# Interface changes in a minibinder against dual specificity protein phosphatase 23

The target was dual specificity protein phosphatase 23.

Target sequence: MASAMPANFSWVVPDRLAGLAMPRLPAHYRFMYEQGIRHLVSLTERSPPYHDTCPGIQVHRVRIADFCPPAPEQIQHFLQIVEDANTKGEAVAVHCMLGYGRTGTMLACYLVKTQKITGVDAIHEIRRLRPGAI

Starting binder: DKDGFFVLIYQEKITKKEYKNIKKILIKKYKPKIKKQKTEYGSGKVFYIDKKTIVVLWKSKKGKPPQLVLFKK

Predicted structure:
Amino acid sequence: MASAMPANFSWVVPDRLAGLAMPRLPAHYRFMYEQGIRHLVSLTERSPPYHDTCPGIQVHRVRIADFCPPAPEQIQHFLQIVEDANTKGEAVAVHCMLGYGRTGTMLACYLVKTQKITGVDAIHEIRRLRPGAI
Amino acid sequence: DKDGFFVLIYQEKITKKEYKNIKKILIKKYKPKIKKQKTEYGSGKVFYIDKKTIVVLWKSKKGKPPQLVLFKK
Repeated sequence: MASAMPANFSWVVPDRLAGLAMPRLPAHYRFMYEQGIRHLVSLTERSPPYHDTCPGIQVHRVRIADFCPPAPEQIQHFLQIVEDANTKGEAVAVHCMLGYGRTGTMLACYLVKTQKITGVDAIHEIRRLRPGAI
Repeated sequence: DKDGFFVLIYQEKITKKEYKNIKKILIKKYKPKIKKQKTEYGSGKVFYIDKKTIVVLWKSKKGKPPQLVLFKK
């Protein structure tokens, strides 16, 4: 059967990590499978529909409430899912409802952690909030 | 687009005393919008400091120390 690219699909790390809007059709899962994706990280409250039509893709539920940032442990869990999958030569996709907010946050957190980008601005802000830290 | 995603840029374990003090400082200085978030790992008070900055005062369920977490756009 024909595959179809899910809405807002793009690779962030070629052949390893992609973001998308919630998949809504069996054809979306066929597309992801064809791309080498074997793991779908779902950030929504409810499971994405039709995920059971493609048993070759494991769904990982990491629920983040709308308009909220991920918990530190949720970020760590996501990093572990990606690292474990990539070690096996498998790609990961992550989605929320529209593929922007929560998906973008999780992807950006991944990039900061793996590329070791930490801001001097964070240190300055913490010093300001903690008496005597300067 | 850039609507509403943030990057974790700082995370530090803090004492319960520091949690209380930082909460008071954030409220007094910024008068921020505050939301409560619950996850499988614990709960957080989410402080929307400005359009580019979120601070979370985080408490884990397993008796771990509270955390100060900073997200920036």

All structures and effects described here were computed, and none was measured experimentally.

## The binder's sheet and the target's P69–E73 segment

The first mutant, F71R, replaced a phenylalanine in the binder's fifth strand that rested on target P69 and P70. It was predicted to hold the target more loosely than its parent, the starting design, and was dropped. No reliable binding pose emerged; a charged side chain probably suited these nonpolar proline rings poorly.

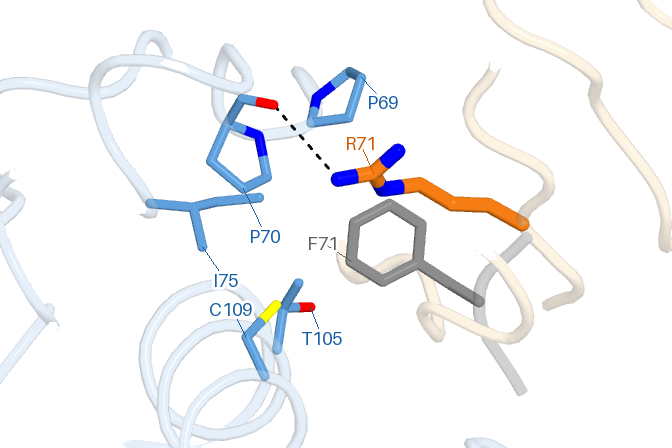
F71R beside target P69, P70, I75, T105 and C109, with the old side chain gray, the new one orange and target residues blue. Here and below, any dashes link polar atoms that lie close in one sampled model; some don't hold up in repeat predictions, and the text doesn't count them.

In E12D/K35M/E40D/S60L, the replaced S60, in the fourth strand, had hydrogen-bonded to target E73, while E40 had grazed target Q74 and the others had no steady partner. Relative to the parent, this was an equivalent binder in the prediction, and it was not kept. L60 lay against target E73, which gained a salt bridge to binder K64 that may have offset the lost hydrogen bond.

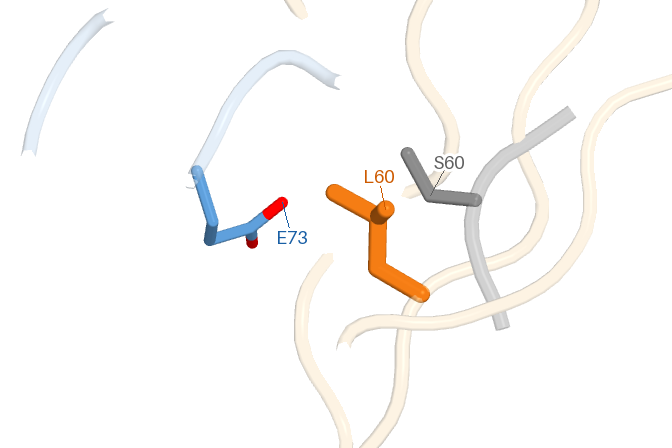
S60L beside target E73.

F71M exchanged the ring on target P69 and P70 for a flexible, nonpolar chain. The mutant was modelled as a compromised binder and discarded. It could not be placed with confidence, suggesting that hydrophobicity alone was insufficient here.

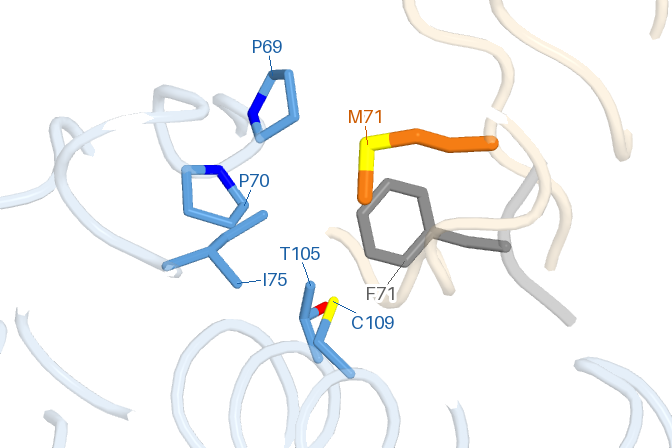
F71M beside target P69, P70, I75, T105 and C109.

F71W put a larger ring in place of the same proline-facing phenylalanine. The change was predicted to enhance binding, and this mutant became the parent. W71 kept both proline contacts and reached target I75, T105 and C109, probably because its broad indole filled the space between the target's loop and helices more completely.

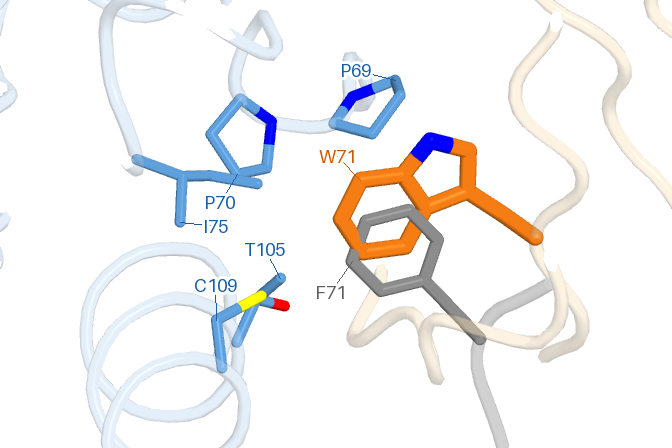
F71W beside target P69, P70, I75, T105 and C109.

## The binder's N-terminal loop and second strand

K2R altered an N-terminal loop lysine that had no steady target contact. Computed binding was better than the parent's, and the change was carried forward with W71. R2 lay against target Y100, and binder V7 gained contact with target V120. The flat guanidinium group plausibly suited the tyrosine ring better than lysine did.

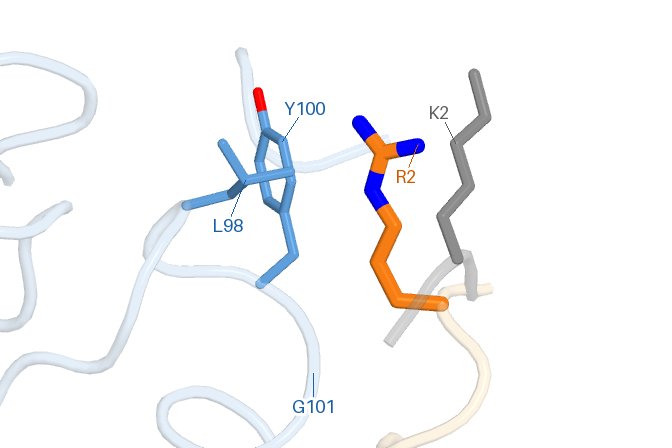
K2R beside target L98, Y100 and G101.

D3S/F5Q/Y41E/Q67P replaced D3, which touched target F67; F5, which covered target G101, G104 and I123; Y41, which met target E73, Q74 and H77; and Q67, which touched target P72. The mutant was predicted to hold on far more loosely and was rejected. No dependable pose was found. Trading two aromatic rings for polar groups was a plausible cause, although no change was isolated.

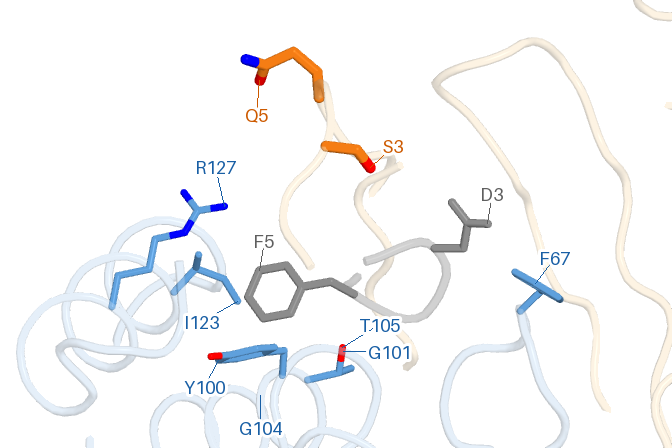
F5Q and D3S laid onto the parent's pose, near target residues including F67, G101, G104 and I123.

K36E reversed the charge of a second-strand residue without a steady target partner. Relative to the parent, which was retained, it made a poorer predicted binder. E36 also made no steady contact, and binder V7 lost target V120. The local contacts did not explain the result.

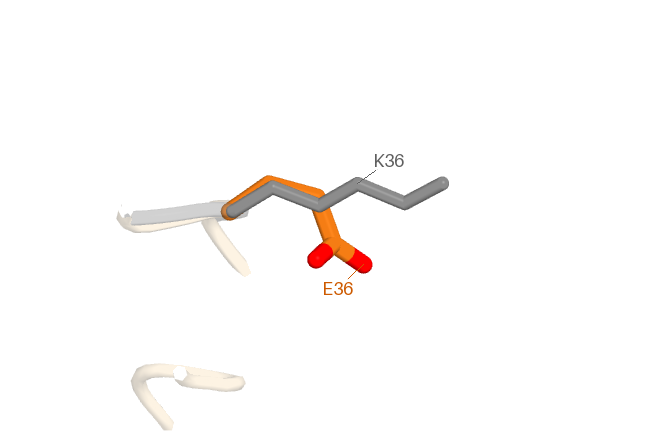
K36E, with no target residue near enough to draw.

D1Q/G4F/Q37R/W71K changed the noncontacting D1; G4, which grazed target G101, R102 and T105; Q37, which hydrogen-bonded to the target's P69 backbone; and the tryptophan on the target's prolines. In the model it behaved as a severely compromised binder and was discarded. Its pose was unresolved. A charge at position 71 may again have been unfavorable, but the other changes could have contributed.

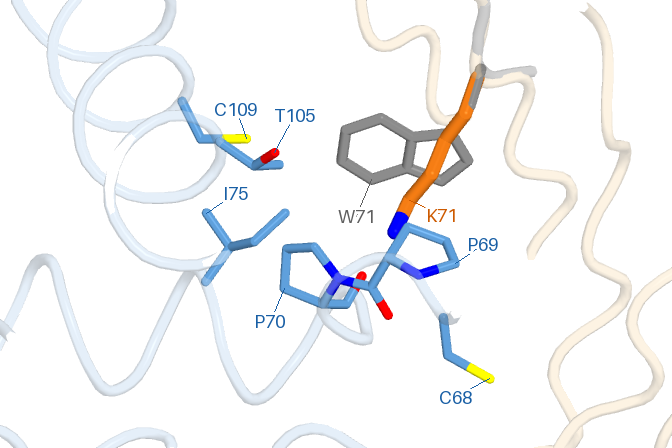
W71K laid onto the parent's pose, near target C68, P69, P70, I75, T105 and C109.

D3E/F6L/Q37V/Y41F included a change to F6, a loop residue spanning target F67, C68 and P69. D3 had touched target F67, while Q37 and Y41 had hydrogen-bonded to target P69 and H77, respectively. The combination was predicted to reduce binding and was not kept. The pose shifted, E3 had no steady partner, and L6 packed only against target P69, though its backbone still bonded to target T105. V37 and F41 lacked their predecessors' hydrogen-bonding groups, so the cost may have been shared.

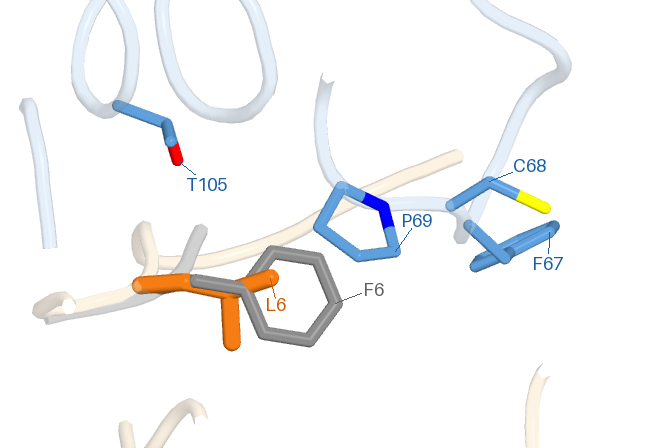
F6L beside target F67, C68, P69 and T105.

## Target E73 and the binder's periphery

S60N enlarged the serine that hydrogen-bonded to target E73. Computed binding was far worse, and the parent stood. No trustworthy pose was obtained. Because leucine had been tolerated here alongside other changes, asparagine's polar geometry seemed a likelier cause than size alone.

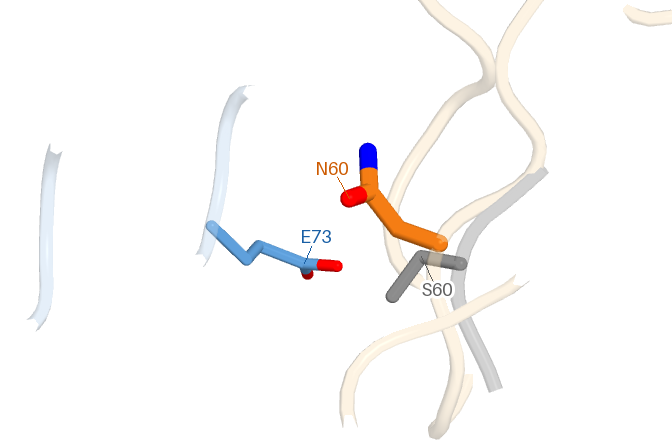
S60N laid onto the parent's pose, beside target E73.

K31N removed a charge from a loop position with no steady target contact. The binder was expected to hold on about as tightly as the parent, which remained in place. N31 likewise found no partner, consistent with a position outside the interface.

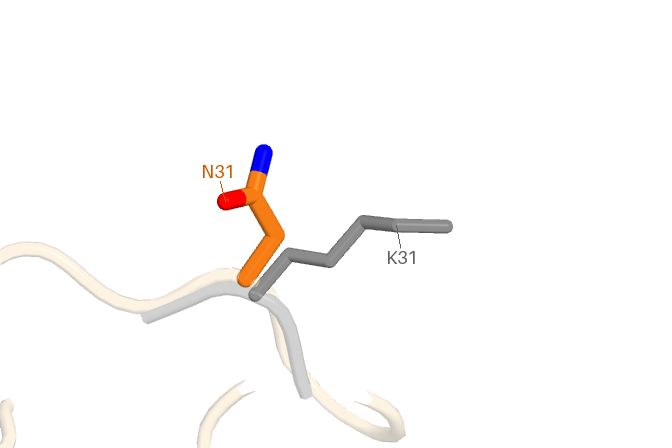
K31N, with no target residue near enough to draw.

K64N replaced a loop lysine that formed a salt bridge with target E73 in the parent. It made a much poorer predicted binder and was rejected. The complex could not be modelled confidently, possibly because a short, neutral amide could not replace the charge pairing.

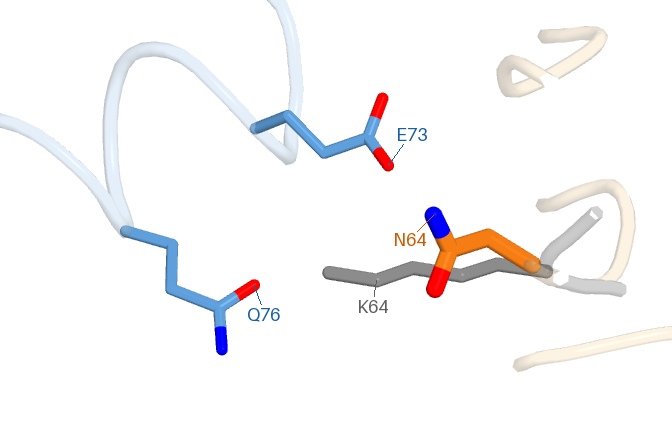
K64N laid onto the parent's pose, beside target E73 and Q76.

## The target's F67–P70 loop

D1H/F6M/I54L/K64R changed the ring on target F67, C68 and P69, the lysine paired with target E73, and two residues without steady contacts. The mutant was modelled as a compromised binder and dropped. M6 and R64 kept their predecessors' partners and L54 reached target P69, but binder R2, V7 and Q37 lost their packing on target Y100, V120 and A71, respectively. These losses may have mattered, but could not be traced to one change.

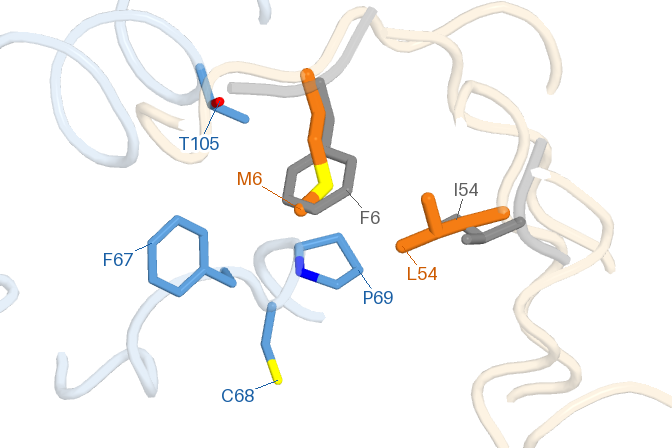
F6M and I54L beside target F67, C68, P69 and T105.

G4I/E12V/K31N/I54T replaced the loop glycine that grazed target G101, R102 and T105, along with three noncontacting residues. It was predicted to enhance binding, and all four changes entered the parent. I4 packed against target F67, while the other three still had no steady partner. Binder D3 gained a salt bridge to target R102, and binder K35 a hydrogen bond to the target's D66 backbone. Isoleucine may have helped seat the loop, although it was not tested alone.

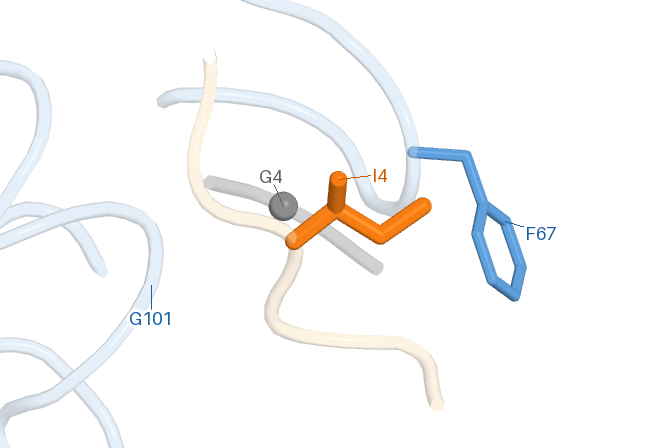
G4I beside target F67 and G101.

W71M replaced the indole spanning target P69, P70, I75, T105 and C109. Computed binding was far worse than the parent's, so tryptophan stayed. M71 reached only the two prolines, supporting the inference that contact with the helices underlay tryptophan's advantage.

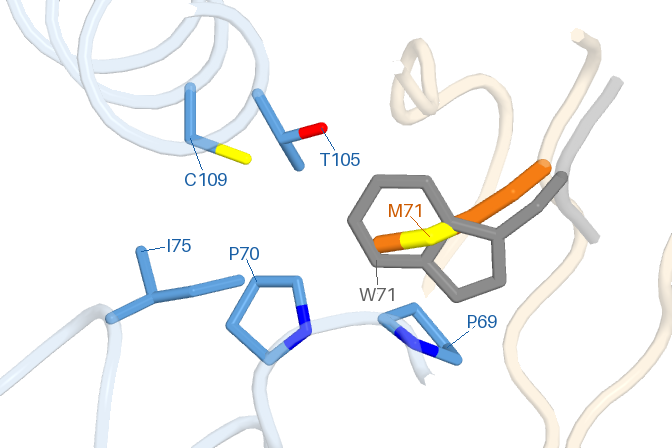
W71M beside target P69, P70, I75, T105 and C109.

F6V put a small, branched side chain in place of the ring on target F67, C68 and P69. The binder was predicted to hold on much more loosely, and the change was rejected. V6 touched target T105 and kept the backbone hydrogen bond to it, but was apparently too short to reach the target's loop.

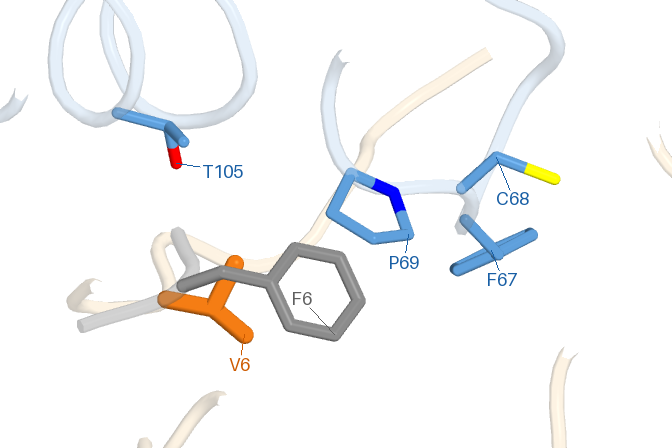
F6V beside target F67, C68, P69 and T105.

## The interface as a whole

The best design was K2R/G4I/E12V/K31N/I54T/F71W. Its interface was modelled with confidence, and it was predicted to bind far better than the starting design.

Final binder: DRDIFFVLIYQVKITKKEYKNIKKILIKKYNPKIKKQKTEYGSGKVFYIDKKTTVVLWKSKKGKPPQLVLWKK

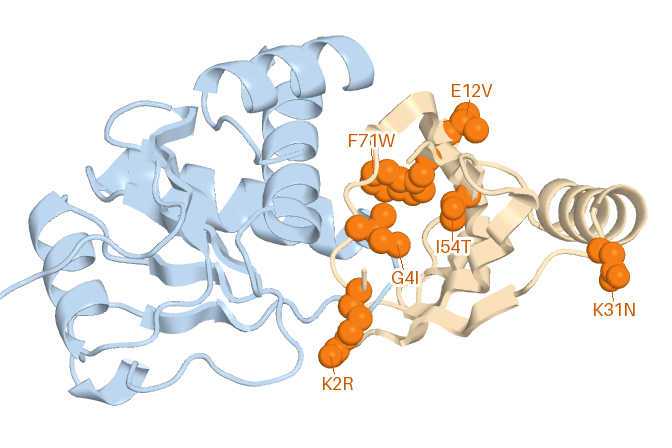
The final complex, with the target pale blue, the binder pale orange and side chains that differ from the start as orange spheres.

The predictions favored aromatic side chains at two binder positions: tryptophan at 71, reaching from the target's prolines to its helices, and phenylalanine at 6, along target F67–P69. They also favored arginine at 2 and, within a combined change, isoleucine at 4; both met target F67 in the final model. Binder D3, F5, Q37 and Y41 made further contacts, but were changed only in groups.

Near target E73, the predictions supported keeping binder S60 and a positive charge at 64, although that salt bridge was not among the final model's contacts. They disfavored methionine or a positive charge at 71, valine at 6, asparagine at 60 or 64, and glutamate at 36.